A tryptophan in a loop is the landmark of this site on the target, a general stress protein from Bacillaceae. Near it lie a helical leucine and isoleucine, bordered by lysines and arginines. The binder is a nanobody, numbered sequentially along its chain rather than by an antibody scheme. All structures and binding outcomes here are computed, not measured.

Target: MKMESINELTSQEDWQNVWKRSMDSPILVYKHSTSCLISARAFKQLKTFQKSGEDEIDCYMVKVIENRRVSNEIAKDTNISHKSPQILLIDKQQVVWNTSHWKITEKRIRKEVR

Starting nanobody: QVQLVESGGGLVQPGGSLRLSCAASGSIFRFSIRGWYRQAPGKQRELVAHIDDEGDTDYADSVKGRFTISRDNAKNTVYLQMNSLKPEDTAVYYCNEEYLLSDDEDDPNAGVGQSWGQGTQVTVSS

A model of the two together, with the target as the first chain:
Amino acid sequence: MKMESINELTSQEDWQNVWKRSMDSPILVYKHSTSCLISARAFKQLKTFQKSGEDEIDCYMVKVIENRRVSNEIAKDTNISHKSPQILLIDKQQVVWNTSHWKITEKRIRKEVR
Amino acid sequence: QVQLVESGGGLVQPGGSLRLSCAASGSIFRFSIRGWYRQAPGKQRELVAHIDDEGDTDYADSVKGRFTISRDNAKNTVYLQMNSLKPEDTAVYYCNEEYLLSDDEDDPNAGVGQSWGQGTQVTVSS
């Protein structure tokens, strides 16, 4: 059984590699705040989505306070204004869907990824 | 504004139980999450458990199976039932509420409000 994991981006190189990988297949990028209940709720939604294993998509996260430079680079490269929590669906280096705060739910993520 | 009052802390032996309460007063917000954080001396504050406006819960791995968060909407009170307490659970426990400053969850400009309780000490003696 493959244990689902959300790979953390801790350097700009990590992000650039993942940005390039989006040319091969869609990816999810999640911006997380470790001290925020709204982010804790959103993260549970993302974990629940991943645990189902039904939708095969690579998921990445960035801790926006601990890795602010990476978080800023994501906003710059995607041209999507920063929010926290925020989730981005990226395909071929274009953000095809994003949402934030209470709208980050397993149901919405699954709808967009399918 | 939301005011939060914690109660139920105290001194307990290892293996014992405590029930913390967090009563809220003031403004009521449609989209809100209440949670418990704890901070031991010399350590960073950590999230222990949270419950959202629909009753969905989650827990830190270190407390899963031992702690239960619940809500009594009539009293606007959230509880943390702490069982099988260990010395490492010793900390000041803080209640926190975060809420959306809009009745529209889709409002891209809605602000987020936050309130903290003053904390209640839990001590698990060895």

At the start, binder Phe31 and Leu100 lie against target Trp102, while binder Ile33 and Glu98 cover target Leu37 and Ile38. Every mutation is made in the working design, the best binder so far.

With glycine in place of Ser32 in CDR1 and arginine in place of Leu100 in CDR3, the binder is predicted to hold the target more loosely than the starting design does. Ser32 only grazes target Trp102, whereas Leu100 rests against it. The mutant cannot be placed reliably, and either mutation could be responsible.

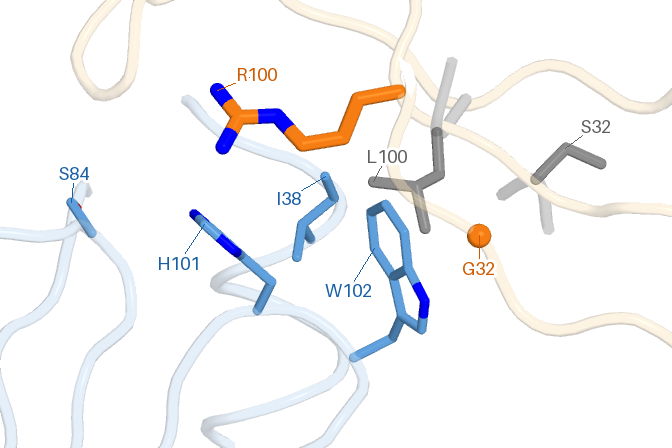
Arginine in place of Leu100 and glycine in place of Ser32, with old side chains gray, new ones orange, and target residues, including Ile38 and Trp102, blue. Here and below, any dashes link polar atoms that lie close in one sampled model; the discussion ignores those that don't recur across predictions.

With asparagine in place of Asp52 in CDR2, predicted affinity goes down. Asp52 forms a salt bridge with target Arg41. No dependable pose emerges, but asparagine is similar in size and neutral, so the lost charge probably matters.

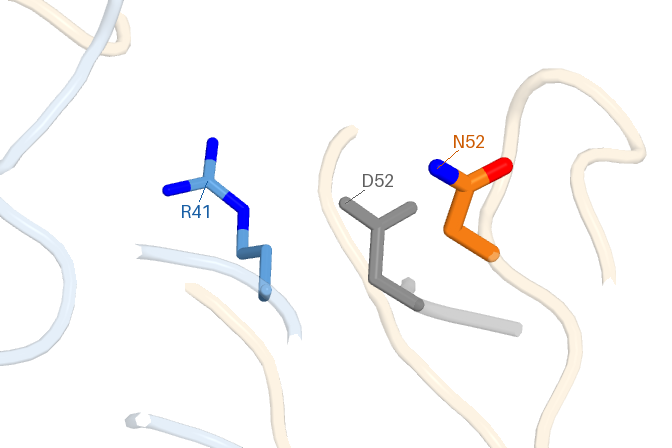
Asparagine in place of Asp52, beside target Arg41.

Given tryptophan in place of Asp58 in CDR2 and isoleucine in place of Val112 in CDR3, the modelled binder appears to underperform the working design. Asp58 lies against target Lys44, and Val112 against target Ile38. The new contacts are uncertain, though trading an acid for a bulky ring beside a lysine is a plausible cost.

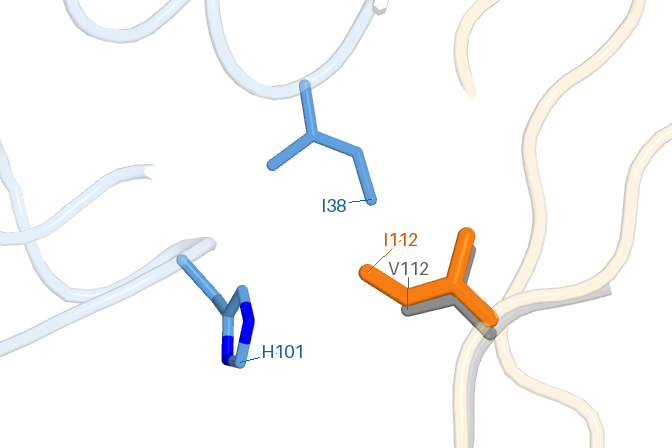
Isoleucine in place of Val112, overlaid on the earlier pose near target Ile38 and His101.

The mutant with valine in place of Ile33 in CDR1 and aspartate in place of Glu98 in CDR3 is expected to gain affinity, and becomes the working design. Val33 keeps target Leu37, Arg41 and Trp102 but lets go of Ile38. Asp98 still hydrogen-bonds to the target backbone at Leu37, though no longer at Ile38, and binder Asp53 loses its hydrogen bond to target Trp102. Shorter side chains may fit this helix more comfortably, but the contacts alone do not explain the gain.

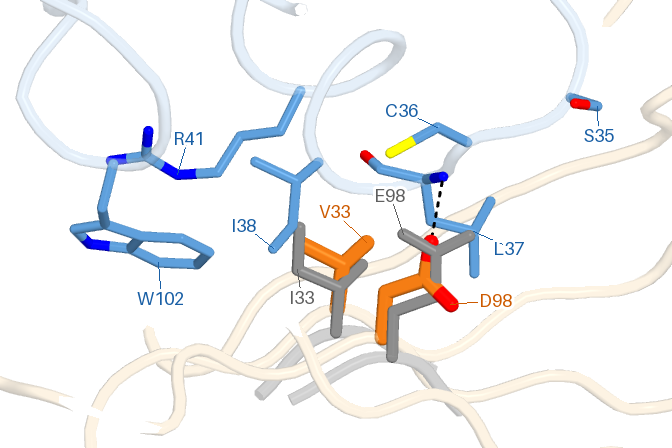
Valine in place of Ile33 and aspartate in place of Glu98, around target Leu37, Ile38, Arg41 and Trp102.

With threonine in place of Glu97 in CDR3, the binder is predicted to hold on far more loosely. Glu97 only brushes target Leu37, and the mutant has no trustworthy pose, so the contacts leave this unexplained. The glutamate may help shape its own loop.

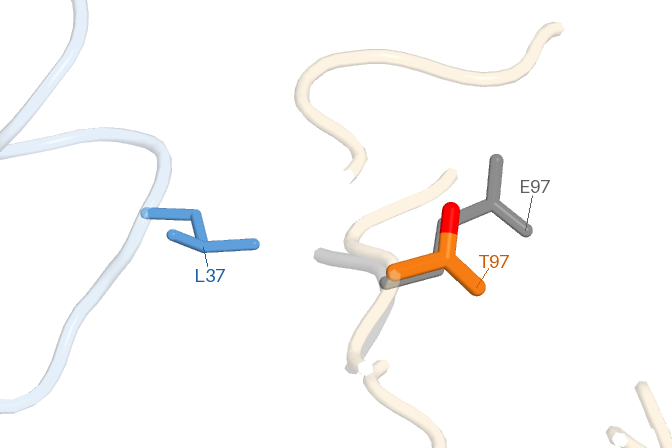
Threonine in place of Glu97, overlaid on the earlier pose near target Leu37.

With glutamate in place of Asp98 and arginine in place of Leu100, predicted affinity falls steeply. Asp98 bonds to the backbone of target Leu37, and Leu100 now just reaches target Ile38. Neither replacement can be located with confidence, but a longer acid or an added charge could disturb this nonpolar patch.

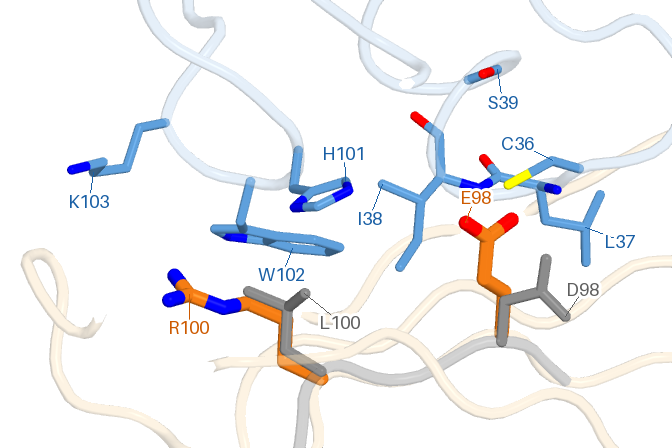
Glutamate in place of Asp98 and arginine in place of Leu100, overlaid on the earlier pose near target Leu37, Ile38 and Trp102.

Given glycine in place of Leu100, the modelled binder appears to fall far short of the working design. Its placement is unresolved, and leucine's light touch on target Ile38 hardly accounts for the loss. Glycine may leave CDR3 too flexible.

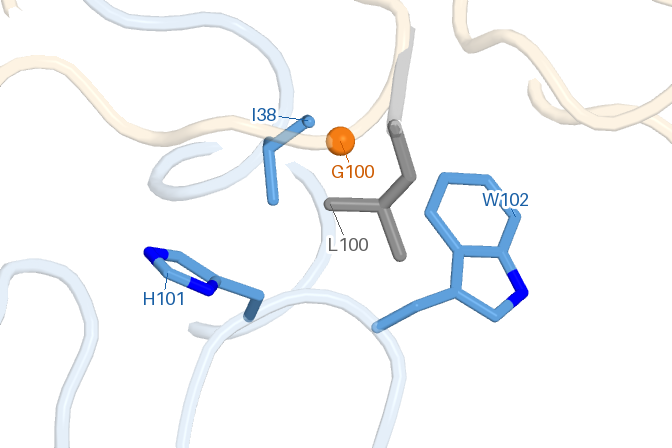
Glycine in place of Leu100, overlaid on the earlier pose near target Ile38, His101 and Trp102.

The mutant with glutamate in place of Asp56 in CDR2 and threonine in place of Asp98 is expected to lose much affinity. Asp56 pairs with target Lys44, and Asp98 bonds to the target backbone. One mutation lengthens an acid and the other removes one, and no reliable pose shows what replaces these contacts.

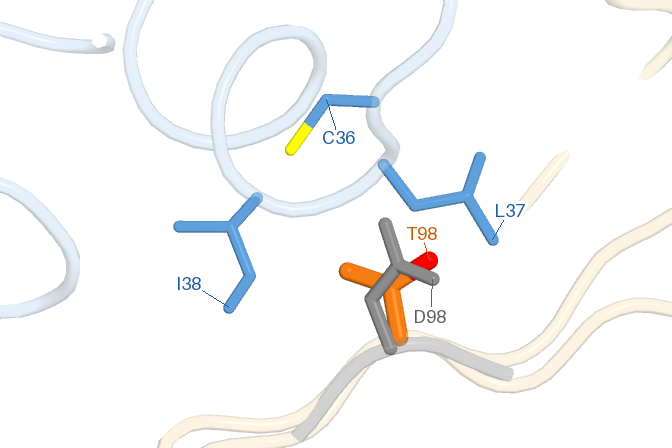
Threonine in place of Asp98, overlaid on the earlier pose near target Cys36, Leu37 and Ile38.

With serine in place of Asp53 in CDR2 and glutamine in place of Asn96 in CDR3, the binder is predicted to hold on more tightly, and both mutations are kept. Ser53 touches target Trp102 less than the aspartate does. Gln96 stays against target Leu37 and adds a hydrogen bond to the backbone of target Ser35, probably through its longer reach. Binder Glu54 also gains a salt bridge with target Arg41, so the benefit could come from either loop.

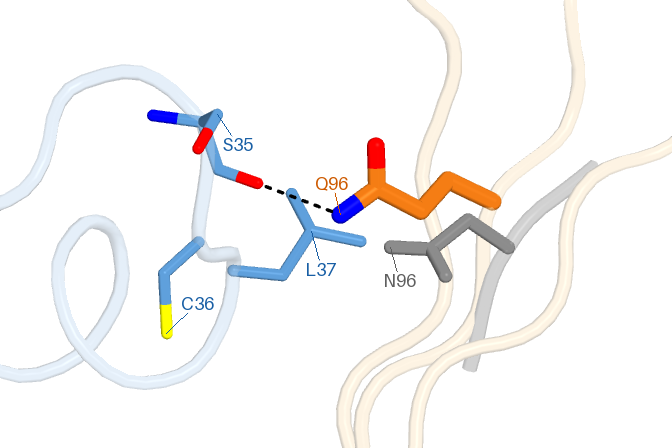
Glutamine in place of Asn96, beside target Ser35, Cys36 and Leu37.

With tryptophan in place of Phe31 in CDR1, predicted affinity goes down. The larger ring keeps target Trp102 and also reaches target Ile38 and Arg41. However, binder Val33 and Asp52 lose their packing against Trp102, and Asp52 against Arg41, which suggests that the ring crowds its neighbours out.

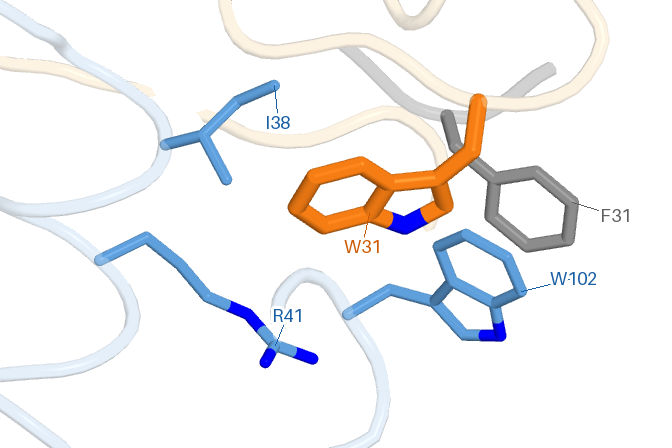
Tryptophan in place of Phe31, among target Ile38, Arg41 and Trp102.

Given asparagine in place of Gln96 and glutamate in place of Asp98, the modelled binder appears to trail the working design badly. Gln96 and Asp98 both bond to the target backbone, and the contacts of their replacements are unresolved. The starting design accommodates this same asparagine and glutamate, so their fit may depend on other binder positions, such as 33.

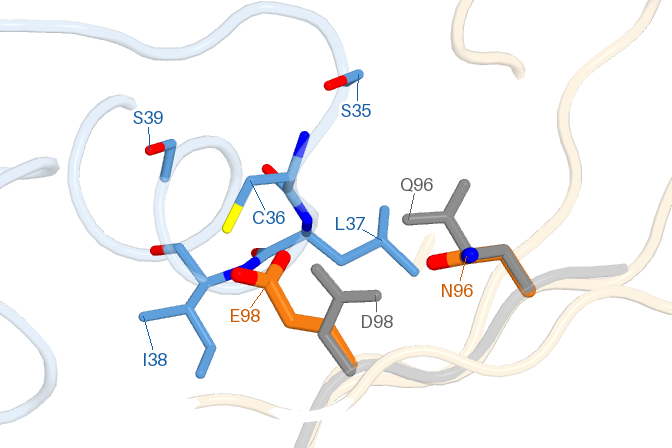
Asparagine in place of Gln96 and glutamate in place of Asp98, overlaid on the earlier pose along target Ser35 to Ser39.

The mutant with leucine in place of Val112 is expected to keep about the same affinity, and is not adopted. The side chain shifts from target Ile38 to target His101. Binder Asp98 loses its backbone hydrogen bond and binder Asp106 its packing against target Lys103, losses that the new contact may offset.

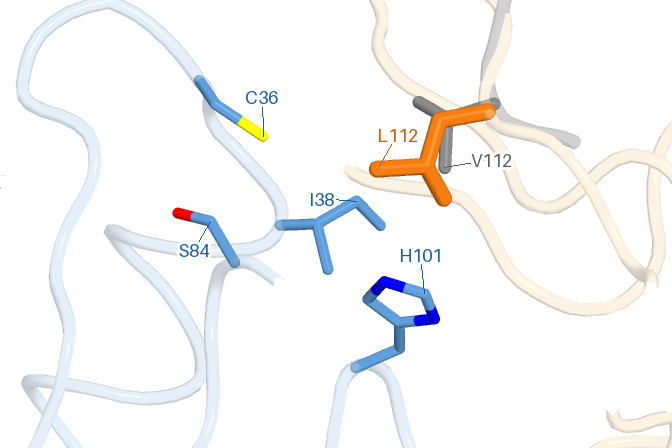
Leucine in place of Val112, near target Ile38 and His101.

With aspartate in place of Pro108 in CDR3, the binder is predicted to grip more tightly, and the mutation is carried forward. Proline merely skims target Lys83, whereas aspartate makes a backbone hydrogen bond with it and takes over the salt bridge to target Lys103 from binder Asp106. An acid seems well suited to this spot between lysines.

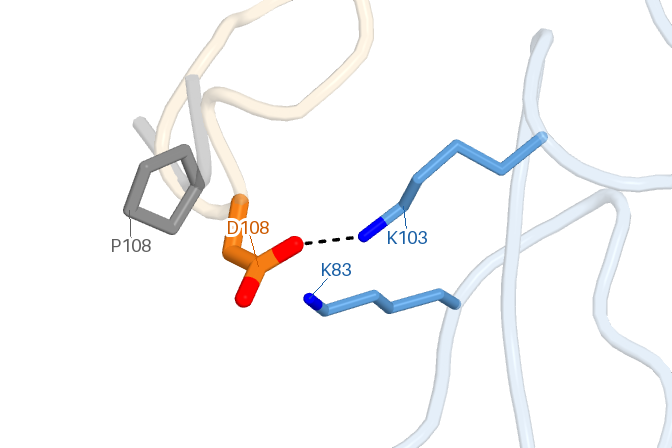
Aspartate in place of Pro108, with target Lys83 and Lys103.

With asparagine in place of Val33 and threonine in place of Leu100, predicted affinity drops sharply. Val33 nestles among target Leu37, Ile38, Arg41 and Trp102, with Leu100 at the edge of that patch. No credible pose results, but burying a polar amide there is likely costly, and losing the leucine may also hurt.

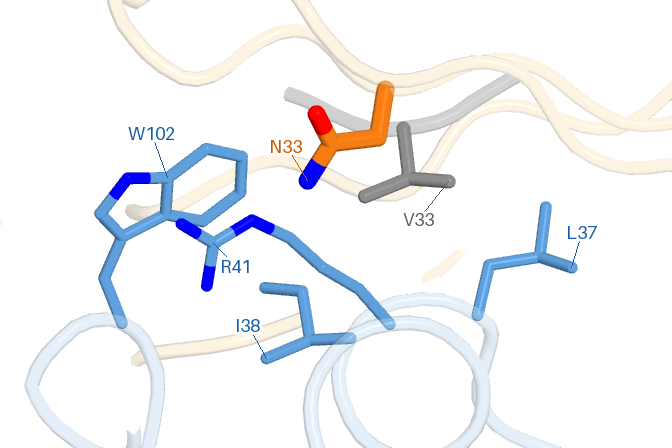
Asparagine in place of Val33, overlaid on the earlier pose among target Leu37, Ile38, Arg41 and Trp102.

Given aspartate in place of His50 in CDR2 and glutamate in place of Asp108, the modelled binder appears to bind far more weakly than the working design. Position 50 trades packing against target Ala40 for a salt bridge with target Arg41, to which binder Asp56 adds a backbone hydrogen bond. Meanwhile binder Glu54 and Asp58 lose their bridges to target Arg41 and Lys47, respectively. Glu108 gives up the aspartate's bonds and only grazes target Ser81, His82 and Lys83. Where the acids sit seems to matter more than how many there are.

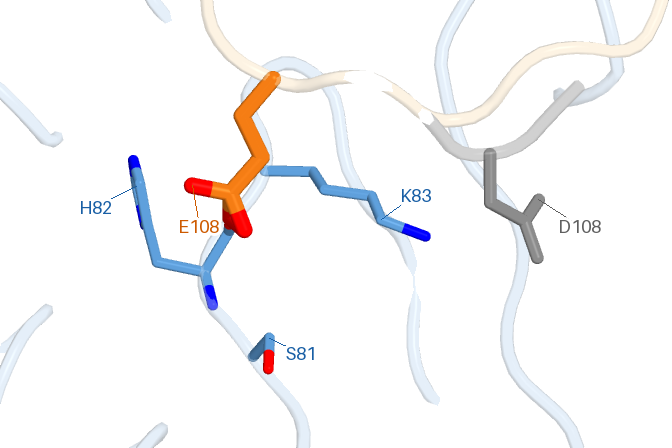
Glutamate in place of Asp108 near target Ser81, His82 and Lys83, with the old binder overlaid on the new pose.

The mutant with glycine in place of Glu105 in CDR3 and isoleucine in place of Val112 is expected to roughly match the working design's affinity, and is not kept. The salt bridge from Glu105 to target Arg108 disappears, while Ile112 stays against target Ile38. A new bridge from binder Asp108 to target Lys83 may compensate.

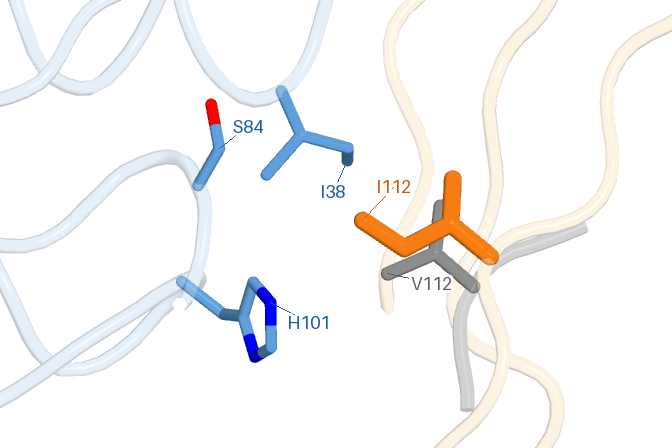
Isoleucine in place of Val112, near target Ile38, Ser84 and His101.

The best design overall carries Val33, Ser53, Gln96, Asp98 and Asp108. It is predicted to bind far better than the start, with moderate confidence in the modelled interface.

Final nanobody: QVQLVESGGGLVQPGGSLRLSCAASGSIFRFSVRGWYRQAPGKQRELVAHIDSEGDTDYADSVKGRFTISRDNAKNTVYLQMNSLKPEDTAVYYCQEDYLLSDDEDDDNAGVGQSWGQGTQVTVSS

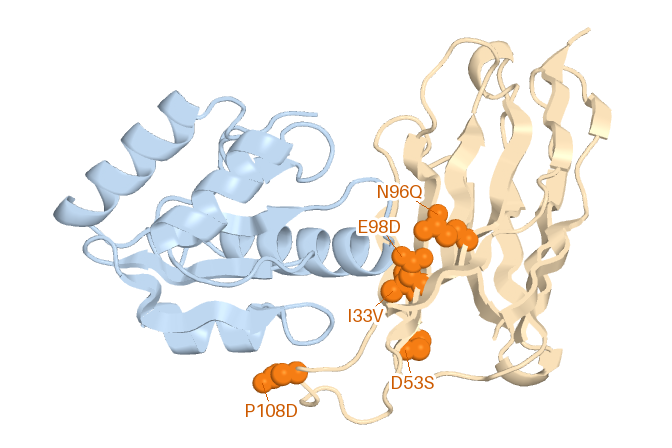
The final complex, with the target pale blue, the binder pale orange and the mutated side chains as orange spheres.

The predictions favor a compact nonpolar centre over target Leu37, Ile38 and Trp102, with phenylalanine rather than tryptophan at binder position 31, valine at 33 and leucine retained at 100. Position 112 appears to accept valine, leucine or isoleucine. Binder Gln96 and Asp98 are favored for reaching the target backbone at Ser35 and Leu37, though neither is tested alone.

Around this centre, the predictions favor well-placed binder acids: Asp52 and Glu54 for target Arg41, Asp56 for target Lys44, Asp58 for target Lys47, and Asp108 for target Lys83 and Lys103. They argue against neutralizing binder Asp52, and against replacing binder Glu97 or Leu100 merely because they make little contact. On the weaker evidence of paired mutations, they also discourage a polar residue at binder position 33, an acid at 50, and longer acids at 56, 98 and 108.